User: The target is gamma-butyrobetaine dioxygenase.

Target sequence: MTGPDLPTSADRARPLVITKSDPSRLSIEWADGHRSEFSARRLRDLCPCARCVDELTGRPIHDPTSTAADIETARVALVGHYALSIGFTDGHSTGIYPFVMLRERGSVAGSEGAAPSA

Starting binder: SSDEEEERPMFRFLARFVRAYGLPMSREIRRFIRRNRRRFKRVYRKQMNDEPDFTEEEEEVLEEFFEFLEEERERQQ

Predicted starting complex, target first:
Amino acid sequence: MTGPDLPTSADRARPLVITKSDPSRLSIEWADGHRSEFSARRLRDLCPCARCVDELTGRPIHDPTSTAADIETARVALVGHYALSIGFTDGHSTGIYPFVMLRERGSVAGSEGAAPSA
Amino acid sequence: SSDEEEERPMFRFLARFVRAYGLPMSREIRRFIRRNRRRFKRVYRKQMNDEPDFTEEEEEVLEEFFEFLEEERERQQ
Repeated sequence: MTGPDLPTSADRARPLVITKSDPSRLSIEWADGHRSEFSARRLRDLCPCARCVDELTGRPIHDPTSTAADIETARVALVGHYALSIGFTDGHSTGIYPFVMLRERGSVAGSEGAAPSA
Repeated sequence: SSDEEEERPMFRFLARFVRAYGLPMSREIRRFIRRNRRRFKRVYRKQMNDEPDFTEEEEEVLEEFFEFLEEERERQQ
């Protein structure tokens, strides 16, 4: 229940530092002091782009079990102040990931293993 | 080829961001999208063509949209 210093919603999803020191992982330090980590696989499976979602139903088309185990992010770029554009080594490059989505779906260090056990 | 044929898929694409913000596709959000439909259509076309590089106008509309959604999200708290 308790949030850090009761910042605005914008601060919770405002990145201060974005780090890609490992080709298969991405880290974001947020303005409220929290930190999220993402595997490239998780990012690929979360892709909200027009080609990953069925245009008729809005349901995901991309099957997470089909994502290569060795997938990496090939490109990470800012889209303004609110999103990342992410391209992957499987050739998929159209993902636009709002920071609020990344904050909601991101893992604190190690929590990715705690959510789904697969 | 017609603008109408592209408008429905464009709205579905943008609706994914609205859902990512935890918001309904409200009248206010639809109005924002329609007021900016030309720039959003360009973004959508680049999505379908695997073109990740946005022009300044396209980046601006995305930034404006996400800022608007963030404001809407704050209002629901």

Advisor: All structures and binding outcomes here are computed predictions, not experimental measurements.

User: If E67I goes into the binder, is the predicted complex more or less stable?

Advisor: About equally stable. Isoleucine, on the binder's third helix, rests against target Y82 as glutamate does, so the charge appears dispensable. The parent sequence stays.

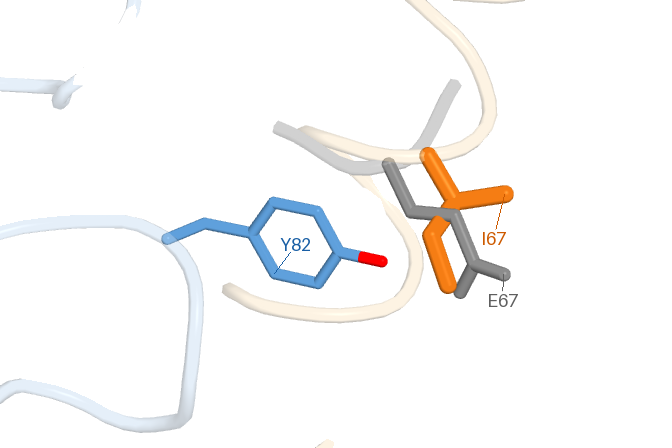
E67I beside target Y82, with the old side chain gray, the new one orange and the target blue. In every panel, a dashed line is a polar contact in that particular model; the text follows the consensus of the predictions, so the two can differ.

User: How does E67Q stack up against the parent sequence on predicted binding?

Advisor: Roughly level. Glutamine keeps the contact with target Y82 and adds a hydrogen bond to it, with no evident benefit. It is not kept.

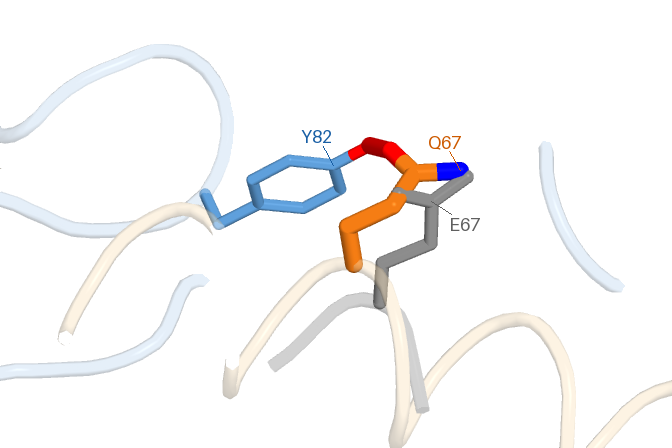
E67Q with target Y82.

User: Summarise the predicted consequence of E67K.

Advisor: Essentially unaltered binding in the model, so the parent stays. Lysine makes no lasting target contact, and binder R16 loses its hydrogen bond to the target's P48 backbone. Position 67 seems to contribute little.

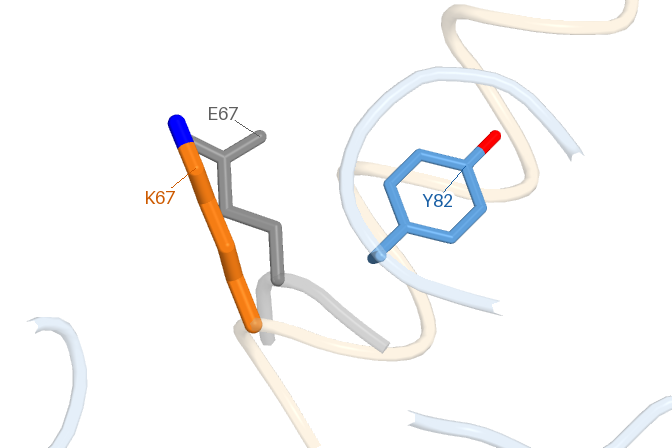
E67K near target Y82.

User: Could Q47Y, E67F and E70W together boost predicted binding?

Advisor: No, they likely reduce it sharply, leaving no reliable pose, and are dropped. In the parent, Q47 on the second helix hydrogen-bonds to the backbone of target A50 and T94, while E67 and E70 touch target Y82 and A10. Three bulky rings may not fit, but none can be blamed individually.

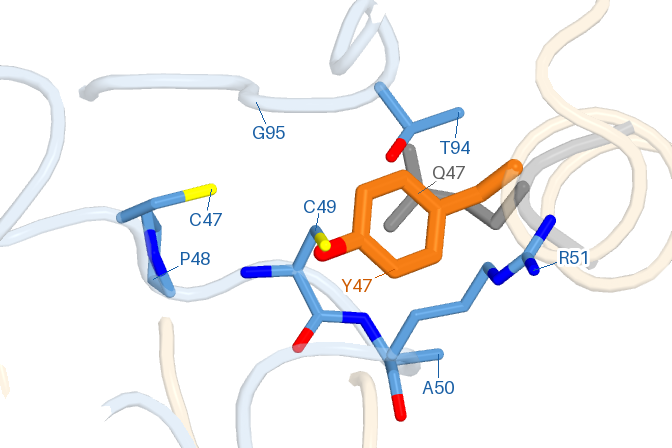
Q47Y laid onto the parent's pose, near target C49, A50, R51 and T94.

User: With D50G, is the modelled complex more or less stable?

Advisor: More stable. The binder's loop aspartate forms a salt bridge with target R51 and touches T94, whereas glycine only grazes them. Binder Q47 gains contact with target C49, so a more flexible loop may let its neighbours settle better. This candidate becomes the parent sequence.

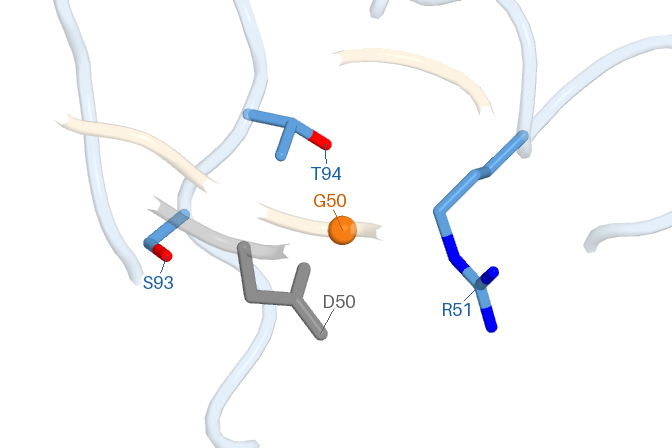
D50G with target R51, S93 and T94.

User: How does Q47E compare with that parent?

Advisor: Far behind on predicted binding, with no dependable pose, so it is discarded. Glutamine's amide can donate hydrogen bonds to the backbone at target A50 and T94. Glutamate has nearly the same shape but cannot donate, and probably brings a charge too close to backbone oxygens.

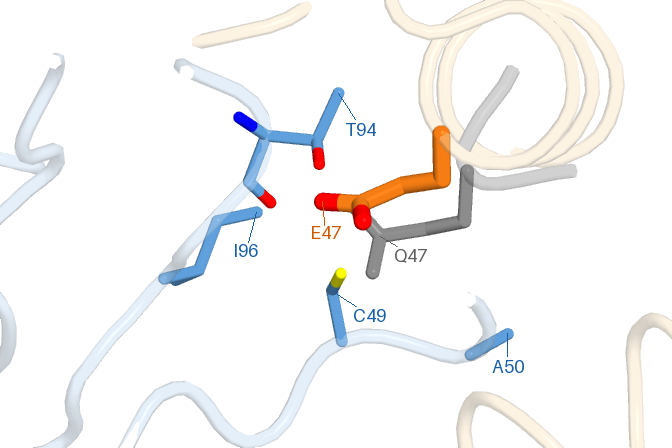
Q47E with target C49, A50, T94 and I96.

User: What is the expected consequence of Y21D?

Advisor: Greatly reduced predicted binding, and the model cannot place the binder with confidence. Tyrosine on the first helix lies against target V100, a nonpolar surface that a short, charged aspartate probably covers poorly. Y21 stays.

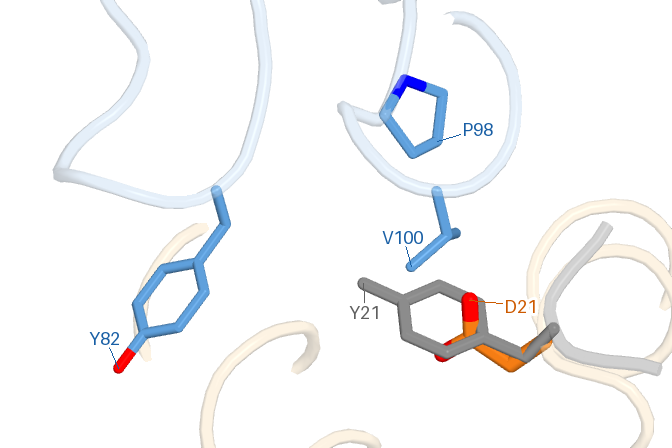
Y21D with target Y82, P98 and V100.

User: Could F17L, M48F and R73K improve predicted binding?

Advisor: No, together they likely weaken it greatly and are dropped. L17 keeps phenylalanine's contact with target P98, but F48 loses methionine's contact with target A50 and its backbone hydrogen bond to R51. K73 loses arginine's faint contacts. Binder F13 also leaves target C49 and A50, and Q47 loses its bond to A50. Disruption there may explain the decline, though no single mutation is isolated.

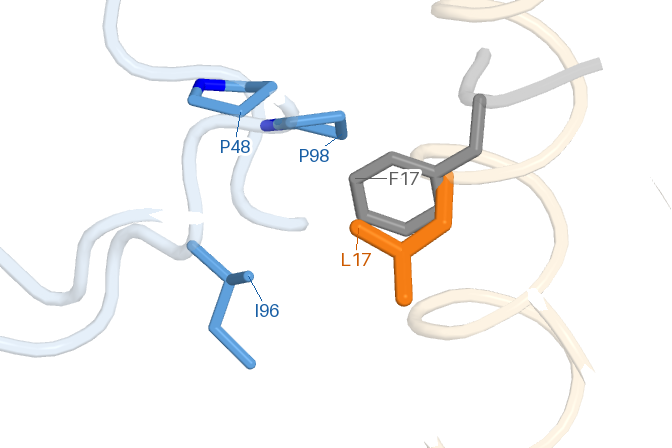
F17L with target P48, I96 and P98.

User: Does Y21H make the predicted complex more or less stable?

Advisor: Less stable, though the loss is smaller than with aspartate. Histidine still touches target V100 and adds P98, so the contacts alone don't explain it. Both mutations suggest that this patch prefers a larger, more hydrophobic side chain. The parent stays.

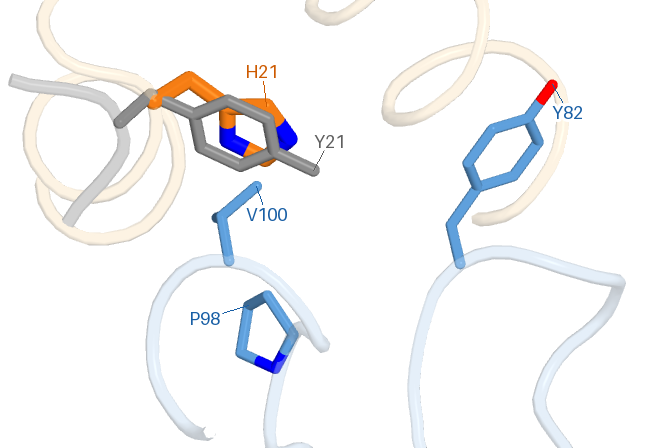
Y21H with target Y82, P98 and V100.

User: Where does M48I stand against the parent sequence?

Advisor: Ahead on predicted binding, and it becomes the new parent. Methionine, late in the binder's second helix, touches target A50 and hydrogen-bonds through its backbone to R51, while isoleucine only brushes both. The contacts don't account for the gain, though a stiffer, branched side chain might steady the local structure.

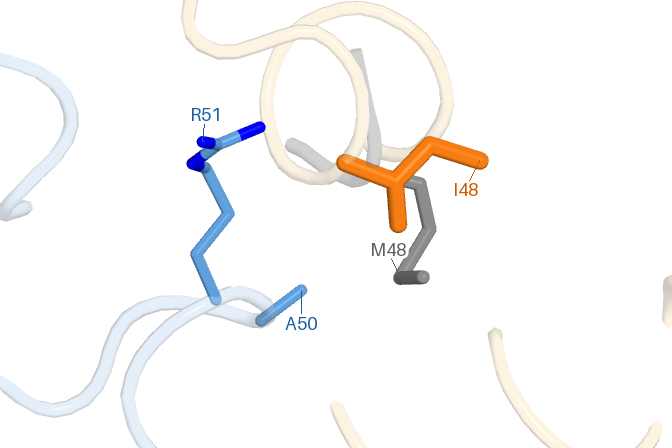
M48I with target A50 and R51.

User: Summarise the predicted effect of F17P, Y21F and P52I.

Advisor: Much weaker modelled binding, with no trustworthy pose, so none is kept. In the parent, F17 covers target I96 and P98, Y21 meets V100, and loop residue P52 touches S93. Proline removes a ring and could distort the first helix, but the three effects cannot be separated.

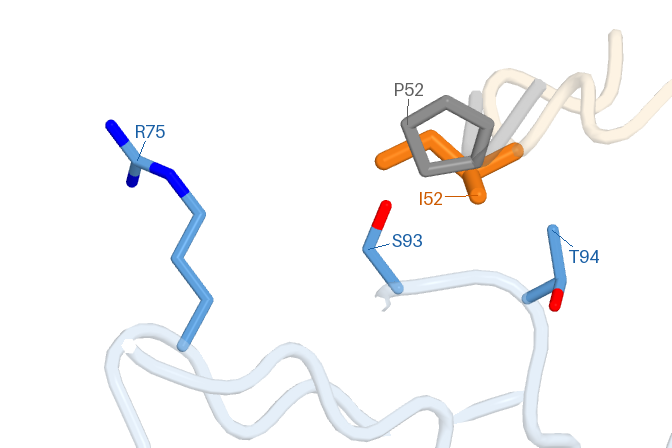
P52I with target R75, S93 and T94.

User: Could Q47R strengthen predicted binding?

Advisor: No, it likely weakens it severely, and no convincing pose emerges. Arginine can donate hydrogen bonds, but is probably too long for glutamine's place against target C49, A50 and T94. With glutamate also disfavored, the site appears to need both the right size and a neutral donor. Q47 stays.

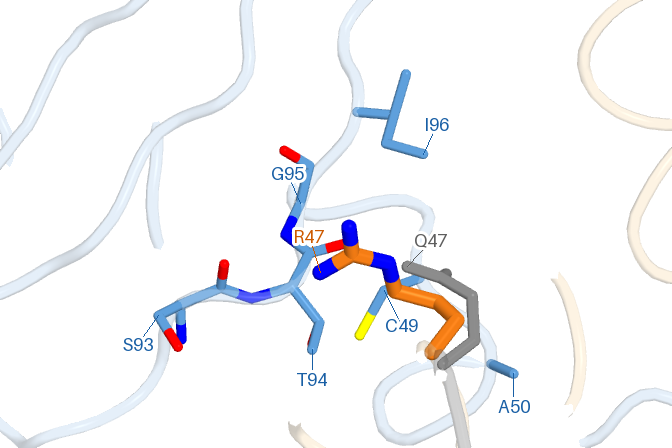
Q47R laid onto the parent's pose, near target C49, A50, T94 and I96.

User: If F66Y goes in, is the computed complex more or less stable?

Advisor: Far less stable, with the binder's placement uncertain. F66 on the third helix nestles among target Y82, A83, I96 and P98. This largely nonpolar pocket may offer neither room nor a partner for the added hydroxyl. F66 stays.

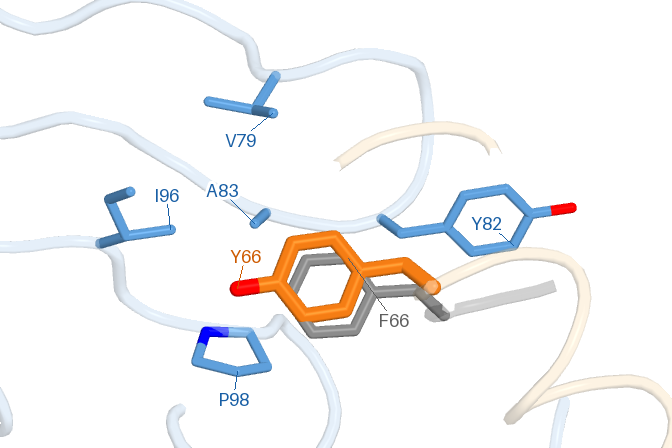
F66Y with target V79, Y82, A83, I96 and P98.

User: How does I48A measure up to the parent?

Advisor: Behind it on predicted binding, so I48 stays. Where isoleucine only skims target A50 and R51, alanine restores the backbone hydrogen bond to R51, while binder E63 loses contact with target H81. Methionine also makes that bond and trails isoleucine, so side-chain shape may matter more.

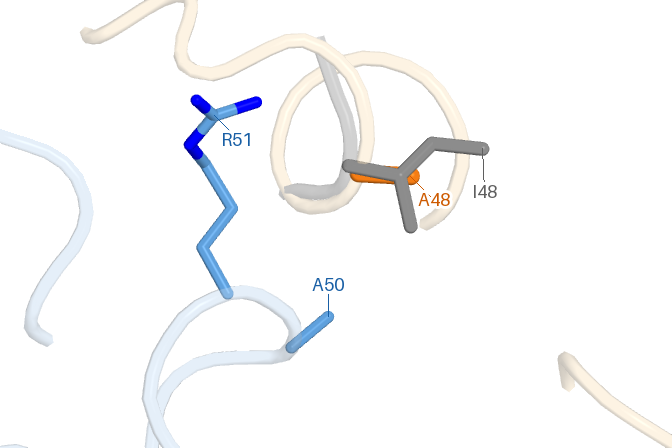
I48A with target A50 and R51.

User: What do A20I, P52G and F54Y do to predicted binding?

Advisor: They enhance it in the model, and all three enter the parent sequence. I20 sits against target V100 and M101, which alanine scarcely reaches. In the loop, G52 replaces proline's contact with target S93 with a backbone hydrogen bond. Y54 keeps phenylalanine's contact with target I96 and adds a hydrogen bond to the T94 backbone. Elsewhere, binder L62 gains contact with I96 as F17 loses it. Each mutation plausibly helps, but the credit belongs to the set.

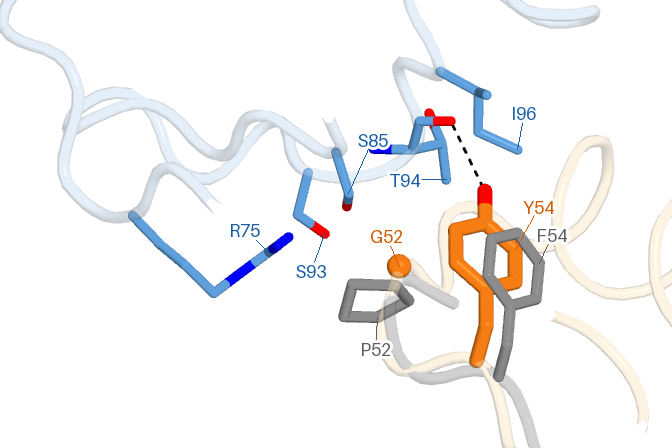
P52G and F54Y with target S93, T94 and I96.

User: Could L14A, E51D and E67R raise the predicted affinity?

Advisor: No, it likely stays level, and the parent is retained. Binder position 14 has no stable target contact either way, 51 still only grazes target S93 and T94, and R67 touches Y82 as glutamate does. Gains and losses elsewhere may cancel out.

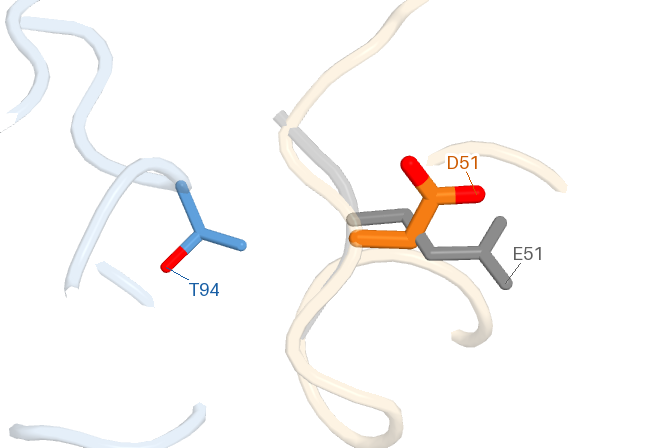
E51D with target T94.

User: With E60R, is the predicted complex more or less stable?

Advisor: About equally stable, so it is not adopted. Neither side chain at this third-helix position engages the target consistently, which probably explains why reversing the charge matters little. Binder Q77 loses its hydrogen bond to target S9 without evident cost.

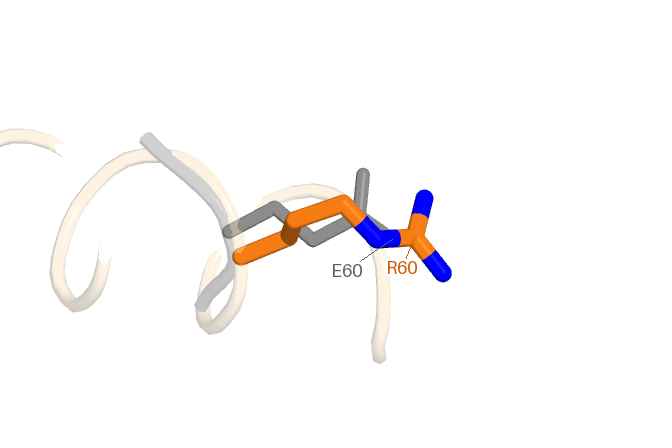
E60R, with no target residue close enough to draw.

User: Which design is best overall, and what does this target want from a binder?

Advisor: The best carries A20I, M48I, D50G, P52G and F54Y. It has a confidently modelled interface and is predicted to bind far better than the start.

Final binder: SSDEEEERPMFRFLARFVRIYGLPMSREIRRFIRRNRRRFKRVYRKQINGEGDYTEEEEEVLEEFFEFLEEERERQQ

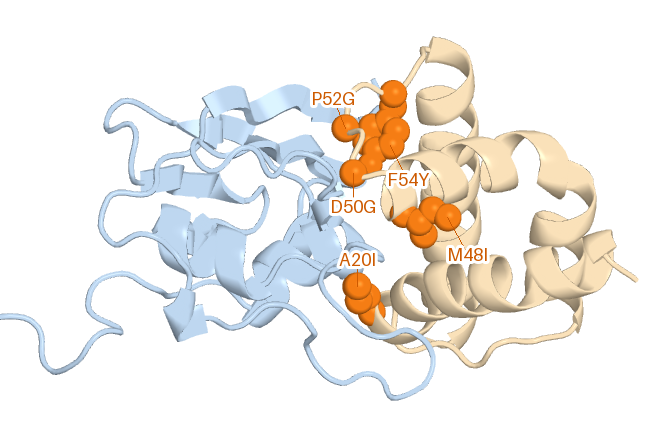
The final complex, with the target pale blue, the binder pale orange and the mutated side chains as orange spheres.

The predictions favor hydrophobic cover for the target's nonpolar patch: binder F66 among Y82, A83, I96 and P98, with F17 on P98 and Y21 on V100. They also favor a neutral glutamine at binder position 47, bonded to the backbone of target A50 and T94. Binder F13 and R16 meet the same target loop around P48 to V53, though neither is varied.

Nearby, isoleucine at 48 and glycine at 50 are preferred, even at the cost of a salt bridge. I20, G52 and Y54 are favored as a group, adding nonpolar contact and hydrogen bonds. Binder positions 60 and 67 appear tolerant but offer little gain. The predictions argue against glutamate or arginine at 47, aspartate or histidine at 21, alanine at 48, and a hydroxyl on the ring at 66.